Engineer: An arginine flanked by a glutamate and an aspartate marks this site on our target, the HTH-type transcriptional activator TipA from a Bacillota bacterium. The binder is an antibody Fv.

Target: MTNKEKFEGFKQKLIDDNEKKYGKEIREKYGEDTVNKSNAKMMNLTEEQYEKMIQVGKELEETLAEAFKTGDPAGELAQKAADLHKQWLGFSWPQYNKEAHAGLAQMYVEDERFTAYYDKEQPGTAEFLRDAIFIYTGMEK

Starting Fv: VH: QVQLLQSGAELVRPGSSVKISCKASGYTFRSHSIHWVKQRPGQGLEWIGQIYISSGAAHYNGNFRDKATLTADKSSSTAYMHLSSLTSEDSAVYFCARRLIGANALAYWGQGTLVTVSA VL: DIQMTQSPASLSVSVGETVTITCRASENINNQLIWYQQKQGKSPQLLVYAASKLADGVPSRFSGSGSGTQYSLKINSLQSEDFGSYYCQHSYYAQWTFGAGTKLEIK

Modelled complex:
Amino acid sequence: MTNKEKFEGFKQKLIDDNEKKYGKEIREKYGEDTVNKSNAKMMNLTEEQYEKMIQVGKELEETLAEAFKTGDPAGELAQKAADLHKQWLGFSWPQYNKEAHAGLAQMYVEDERFTAYYDKEQPGTAEFLRDAIFIYTGMEK
Amino acid sequence: QVQLLQSGAELVRPGSSVKISCKASGYTFRSHSIHWVKQRPGQGLEWIGQIYISSGAAHYNGNFRDKATLTADKSSSTAYMHLSSLTSEDSAVYFCARRLIGANALAYWGQGTLVTVSA
Amino acid sequence: DIQMTQSPASLSVSVGETVTITCRASENINNQLIWYQQKQGKSPQLLVYAASKLADGVPSRFSGSGSGTQYSLKINSLQSEDFGSYYCQHSYYAQWTFGAGTKLEIK
Repeated sequence: MTNKEKFEGFKQKLIDDNEKKYGKEIREKYGEDTVNKSNAKMMNLTEEQYEKMIQVGKELEETLAEAFKTGDPAGELAQKAADLHKQWLGFSWPQYNKEAHAGLAQMYVEDERFTAYYDKEQPGTAEFLRDAIFIYTGMEK
Repeated sequence: QVQLLQSGAELVRPGSSVKISCKASGYTFRSHSIHWVKQRPGQGLEWIGQIYISSGAAHYNGNFRDKATLTADKSSSTAYMHLSSLTSEDSAVYFCARRLIGANALAYWGQGTLVTVSA
Repeated sequence: DIQMTQSPASLSVSVGETVTITCRASENINNQLIWYQQKQGKSPQLLVYAASKLADGVPSRFSGSGSGTQYSLKINSLQSEDFGSYYCQHSYYAQWTFGAGTKLEIK
């Protein structure tokens, strides 16, 4: 099995795991076509693009941790974290939409599985990121 | 419509404690933090702290770190503030408030709870 | 900590006059400035956020302005229902700090 074939299998497993865990809820929220297009975009990522996505995700986590210490979701670090989150979504989202970005951020707080992901090191981080993204997108609620 | 309904006035003795409730309605309780604010008679506003409902994590003004404890019960949509070791300095009206998401502004306020600490 | 200096501490004015209340921050707070009105015996009410955005239902005679370290709330053509206390607030670095307040009394 070539390295390319191992990578394609790895991506397929990630998509299958995500579908198993979240697929029903995400399709109900965003629609079948949107989810299928996002999964196809993920499968089309090259190894270089995938490595970049991981790098952006790591930078997001580091920036968000520092921003959370400031407690200011409107501050420079928190807004940088929101922008990194947008960049990270760009690897899977066919087209960026501010309302969809804010809607996803709201789900991070409303769905305990997403909350647990962001709160794994510091409780309250998911809500902080949601606040930062609402400011970033200009949405209010 | 967003509403925050606080528990009634408390008359308490020095050295005792009190627990104030703030029942929320008209929104998804777990997805919005609750803030607490103190106002002594005839004086200004002082921020006590906030609680992230989803996690239960709370952040405090340093002046209140050993005075106030913030908790929440998601099943009853109610936030609580426990004040300990009460003195006359703790006699005040206490407000709960919820922020407008997308701004650092307290858009929704409870009606206030008067706490009177009297020997 | 970022200090807030609110002035004046009190005003006695007549209906129809124009009033300006100011807040000065010890450091740049990047327009993260909020104004509240509190009538006697009532809860505070949000007037202005992000330095200049009016909250829903706030009359257009209220306006906020400023940037950096200097901010103002202006009330044009004062009405009798506008008396009460006014507070500025910032939340920079999770320091939810209120100004000392301005008591607005109507002659």

Analyst: That arginine is R130, between E127 and D131. Unprefixed residues are the target's, while H: and L: mark the heavy and light chains, each numbered sequentially. All structures and binding changes here come from a model's assessment of each variant's interface, not from measurement.

Engineer: The first trial is H:S31→Q in CDR-H1, where the serine's backbone hydrogen-bonds to R130. What happens?

Analyst: Predicted binding is reduced. The model cannot place the variant reliably, perhaps because glutamine needs too much room.

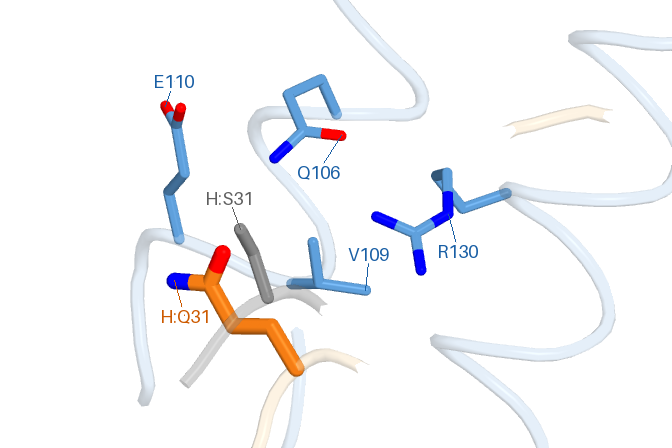
H:S31→Q near Q106, V109, E110 and R130, with the old side chain gray, the new one orange and target residues blue. These views use one predicted model apiece and draw its polar contacts as dashes; the description keeps to bonds found in a majority of the models.

Engineer: What about L:Y49→T with L:A94→G? The framework tyrosine rests against E140 and hydrogen-bonds to it, and the CDR-L3 alanine meets G71.

Analyst: The pair comes out ahead in the prediction and becomes the parent sequence. L:T49 has no lasting contact, L:G94 skims T70 through D72, and H:I101 loses its packing against K141. These thinner contacts don't explain the gain.

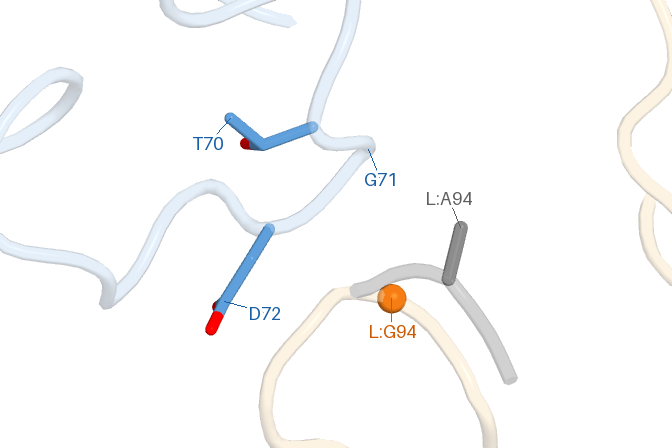
L:A94→G beside T70, G71 and D72.

Engineer: And L:Y92→Q, in CDR-L3? The tyrosine only grazes D72.

Analyst: This variant is expected to be a much stronger binder, so the mutation stays. Glutamine merely brushes T70. Possibly a slimmer side chain lets the loop settle, but its own contacts offer little explanation.

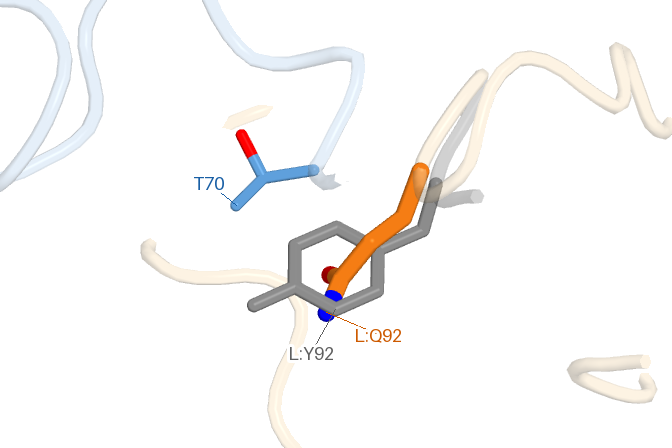
L:Y92→Q near T70, with the old binder overlaid on the new pose.

Engineer: Next are H:T28→A and L:Y93→W. The threonine brushes E110, while the tyrosine lies against T70, with a hydrogen bond between their backbones.

Analyst: The calculation strongly disfavors them. H:A28 loses contact, and L:W93 still meets T70 but without the backbone bond. H:S33 also loses a hydrogen bond to E127. Those polar losses may matter, though neither mutation can be singled out.

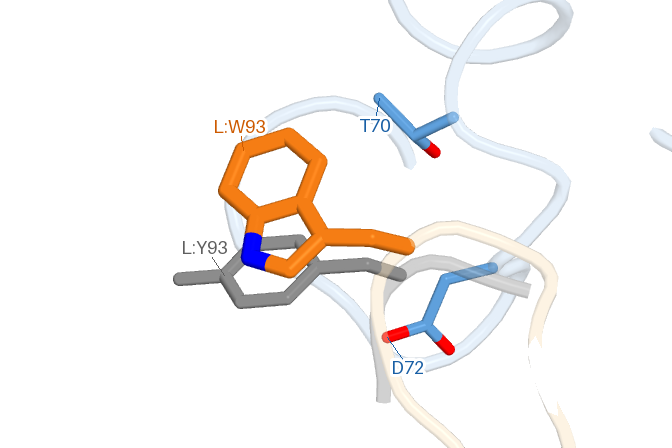
L:Y93→W near T70 and D72, with the old binder overlaid on the new pose.

Engineer: How does H:S31→D fare? In this parent sequence, the serine contacts V109 as well as R130.

Analyst: It is expected to reduce affinity sharply. Aspartate keeps the R130 bond and adds one to Q106, but sits close to the like-charged E110, and the pose shifts. Together with glutamine, this suggests a spot suited to small, uncharged residues.

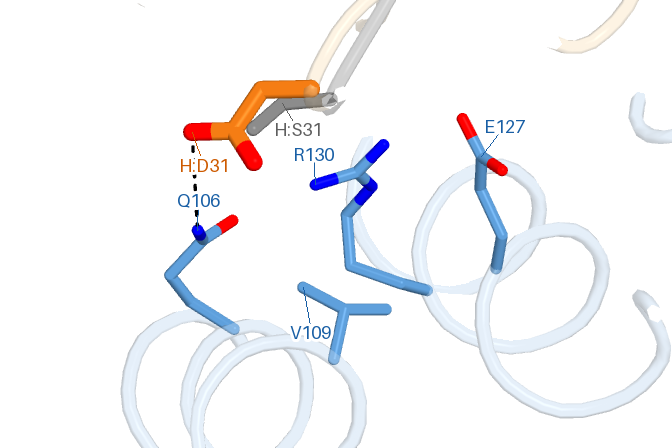
H:S31→D near Q106, V109, E127 and R130, with the old binder overlaid on the new pose.

Engineer: In CDR-H2, H:S54 makes only glancing contact with T115. What does H:S54→R do?

Analyst: It falls far behind in the prediction. Arginine forms salt bridges with E112 and D119 and leans on T115, but the pose moves, and H:Y52 and H:A57 both leave P123. The new charge pairs seem to cost existing packing.

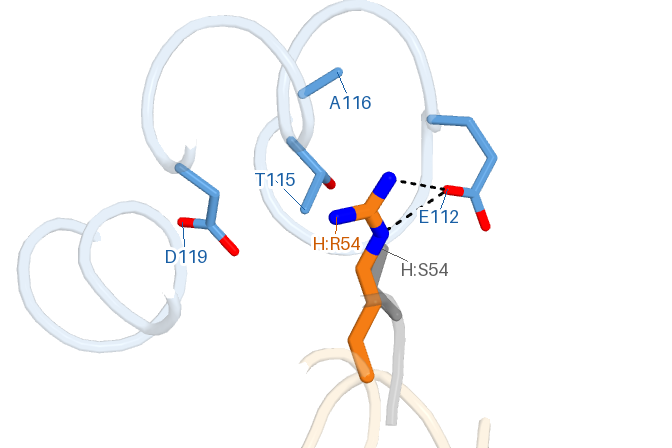
H:S54→R near E112, T115, A116 and D119.

Engineer: Consider H:H32→F with H:N104→D. The histidine lightly touches Q106, E127 and R130, and the CDR-H3 asparagine hydrogen-bonds to the G71 backbone.

Analyst: Predicted binding is greatly reduced, and no dependable pose emerges. Phenylalanine removes a polar ring from polar surroundings, while aspartate loses the amide donor and brings negative charge toward D72. Either could be responsible.

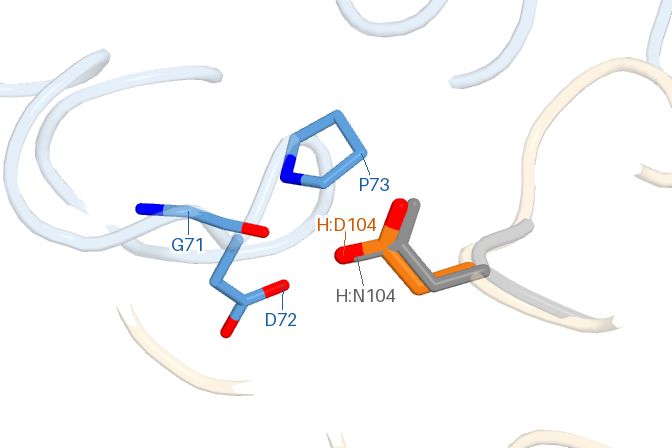
H:N104→D near G71, D72 and P73, with the variant overlaid on the earlier design's pose.

Engineer: What of L:Q92→D with L:G94→A? Both current residues skim T70, and the glycine also skims G71.

Analyst: That combination is expected to be a much weaker binder. L:D92 just reaches G71, and L:A94 holds no steady contact. Between them, L:Y93 loses both its packing and its backbone bond with T70, suggesting that its neighbors help position it.

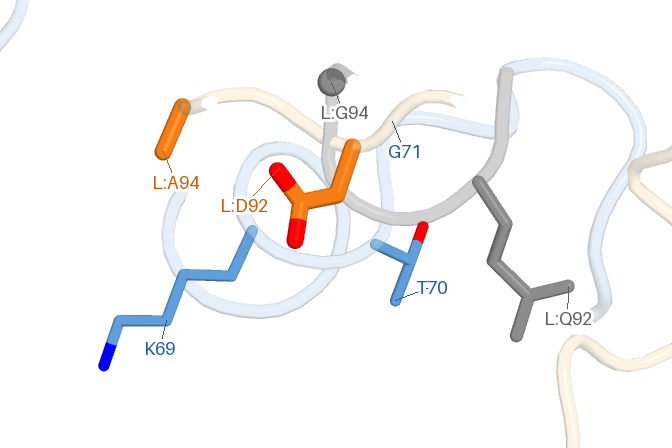
L:Q92→D and L:G94→A near K69, T70 and G71.

Engineer: Now take H:S31→A with L:T49→M. The serine contacts V109 and R130, and the threonine has no stable partner.

Analyst: Predicted binding is improved, making this the parent sequence. Alanine keeps both contacts, methionine stays free of the target, and H:G102 gains a backbone hydrogen bond to D131. A small nonpolar group plausibly suits V109, but the two mutations share the credit.

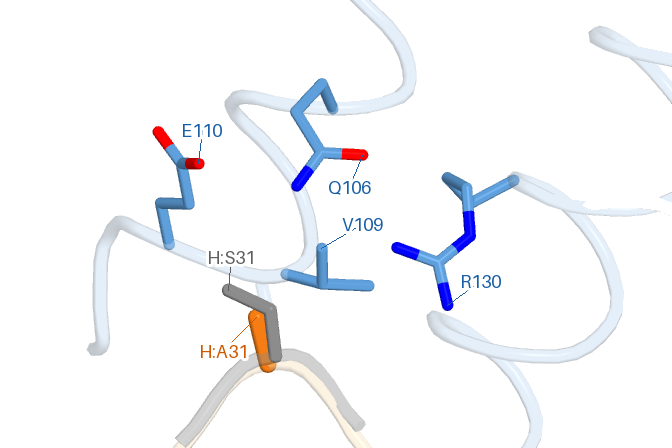
H:S31→A near Q106, V109, E110 and R130.

Engineer: What about H:G102→L with L:Y93→H? These replace the CDR-H3 glycine bonded to D131 and the tyrosine against T70.

Analyst: They come out far behind in the prediction. Leucine meets G138 and E140 instead of D131, and histidine trades T70 for a backbone bond to D72. H:A31 also leaves V109. The new contacts apparently fail to replace the old ones.

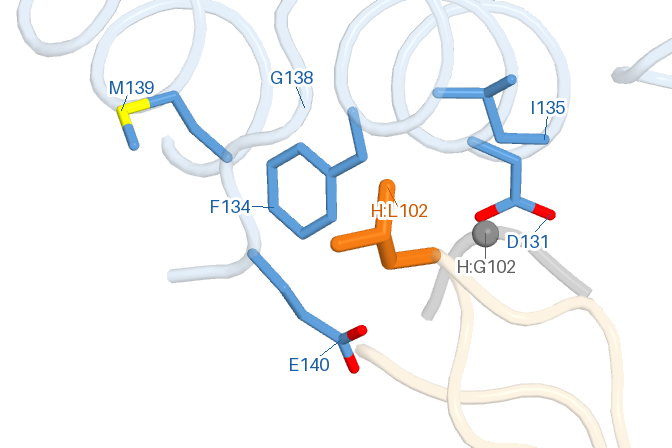
H:G102→L near D131, F134, I135 and E140.

Engineer: And H:R30→F with H:S54→P? The CDR-H1 arginine lies against E110, and the serine grazes T115.

Analyst: The pair is expected to reduce affinity greatly. Phenylalanine still meets E110 and proline presses against T115, so the contacts explain little. Losing a positive charge beside glutamate, or stiffening CDR-H2, might be the cost.

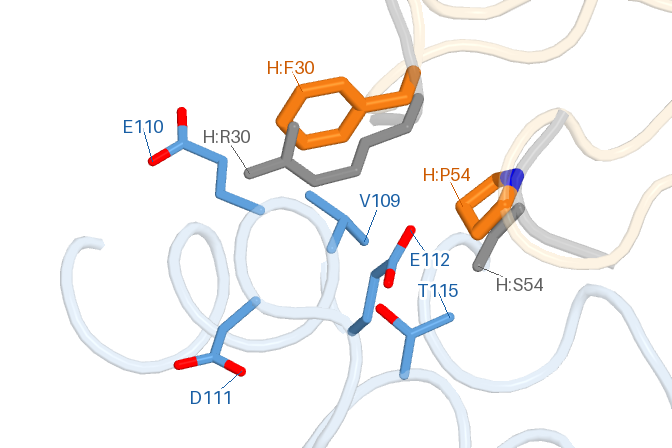
H:R30→F and H:S54→P near V109, E110, E112 and T115.

Engineer: H:Y52, in CDR-H2, nestles against P123, G124 and E127. How does H:Y52→F compare?

Analyst: It is disfavored by the calculation. Phenylalanine retains only G124, so the hydroxyl seems to help seat the ring across this patch.

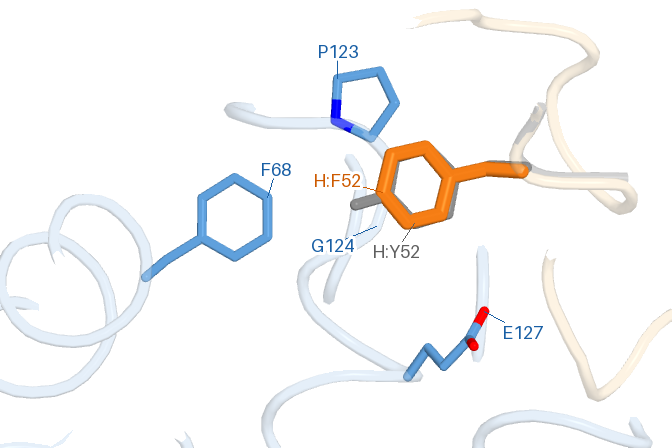
H:Y52→F near F68, P123, G124 and E127.

Engineer: What follows from H:S54→Q with H:L100→N? The serine brushes T115, and the CDR-H3 leucine rests against K141.

Analyst: Predicted binding is essentially unchanged, and the parent sequence stays. Glutamine hydrogen-bonds to the V109 backbone and meets E112 and T115, while asparagine hardly reaches K141. A gain may offset a loss, or both may be neutral.

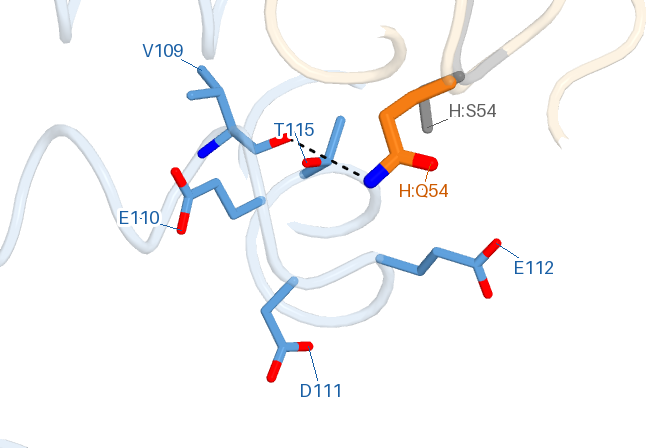
H:S54→Q near V109, E110, E112 and T115.

Engineer: Suppose H:S33→Y accompanies H:Y52→F. The serine hydrogen-bonds to E127 through backbone and side chain, and the tyrosine spans P123, G124 and E127.

Analyst: The prediction puts this far behind, with no trustworthy placement. The drop exceeds that of H:Y52→F alone, so a bulky ring at H:33 probably crowds the approach to E127.

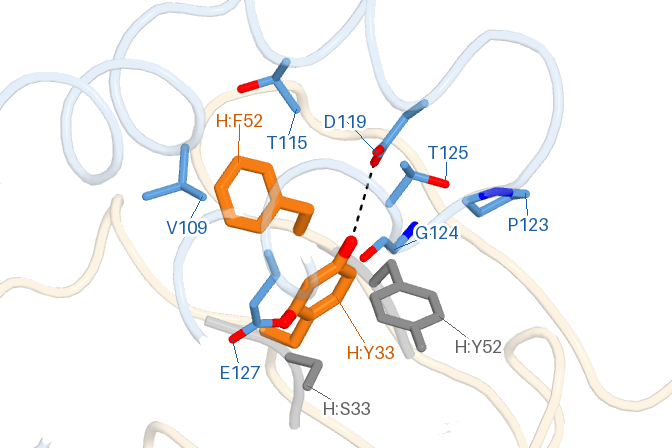
H:S33→Y and H:Y52→F near P123, G124, T125 and E127.

Engineer: And H:Y52→F with H:I101→L? The tyrosine covers that same patch. The isoleucine lies against R130, F134 and K141, bonding backbone to backbone with K141.

Analyst: A much weaker binder is expected. Leucine preserves those contacts, but H:F52 keeps only E127, and H:G102 loses its D131 bond. Since H:Y52→F alone costs less, isoleucine's branching may help shape CDR-H3.

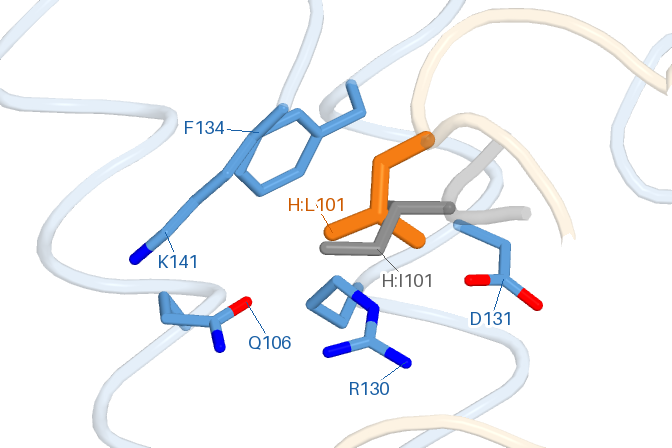
H:I101→L near R130, D131, F134 and K141.

Engineer: What about H:Y52→H, again replacing the ring against P123, G124 and E127?

Analyst: Predicted binding is reduced. Histidine contacts and hydrogen-bonds to E127 but gives up P123 and G124, while H:S33 loses its own E127 bonds. Neither replacement ring seems to match tyrosine's reach.

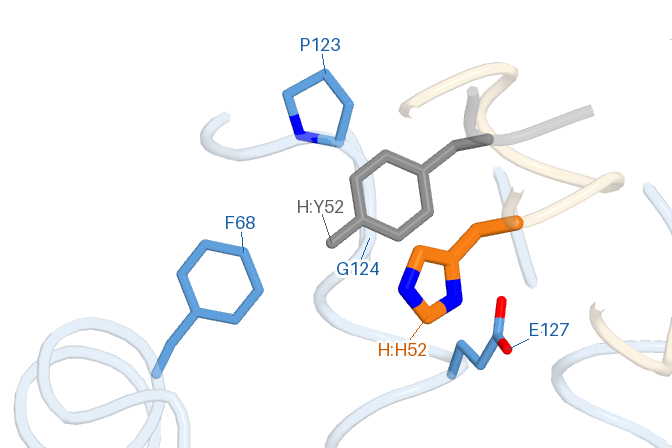
H:Y52→H near F68, P123, G124 and E127.

Engineer: Which design is best overall?

Analyst: The one carrying H:S31→A, L:Y49→M, L:Y92→Q and L:A94→G. It comes out far ahead of the start in the prediction, with a confidently modelled interface.

Final Fv: VH: QVQLLQSGAELVRPGSSVKISCKASGYTFRAHSIHWVKQRPGQGLEWIGQIYISSGAAHYNGNFRDKATLTADKSSSTAYMHLSSLTSEDSAVYFCARRLIGANALAYWGQGTLVTVSA VL: DIQMTQSPASLSVSVGETVTITCRASENINNQLIWYQQKQGKSPQLLVMAASKLADGVPSRFSGSGSGTQYSLKINSLQSEDFGSYYCQHSQYGQWTFGAGTKLEIK

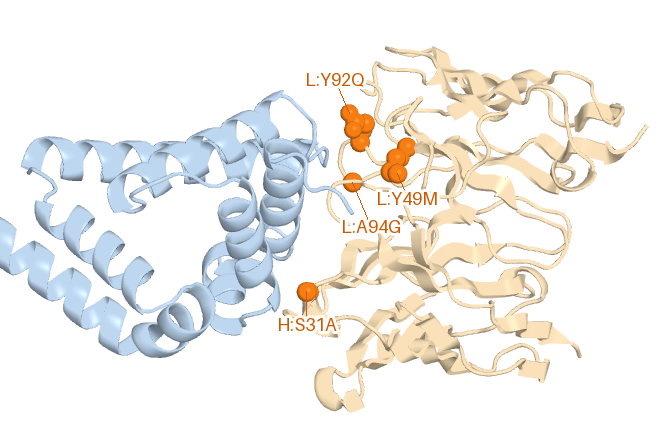
The final complex, with the target pale blue, the binder pale orange and side chains differing from the start as orange spheres.

Engineer: So what does this target want from a binder?

Analyst: The predictions favor close contact with the helix bearing E127, R130, D131 and F134. That means a small, uncharged residue at H:31, serine at H:33 for E127, and tyrosine at H:52 reaching P123. In CDR-H3, H:R99 pairs with E127 and D131, though it was never varied. Isoleucine at H:101 meets F134, and glycine at H:102 bonds to D131.

At the T70 and G71 edge, the favored arrangement is L:Y93 flanked by glutamine and glycine, with H:N104 donating a hydrogen bond. L:49 needs no direct contact. The calculation argues against bulk at H:31 or H:33, aspartate at H:31, and arginine at H:54, where new salt bridges come with a displaced pose.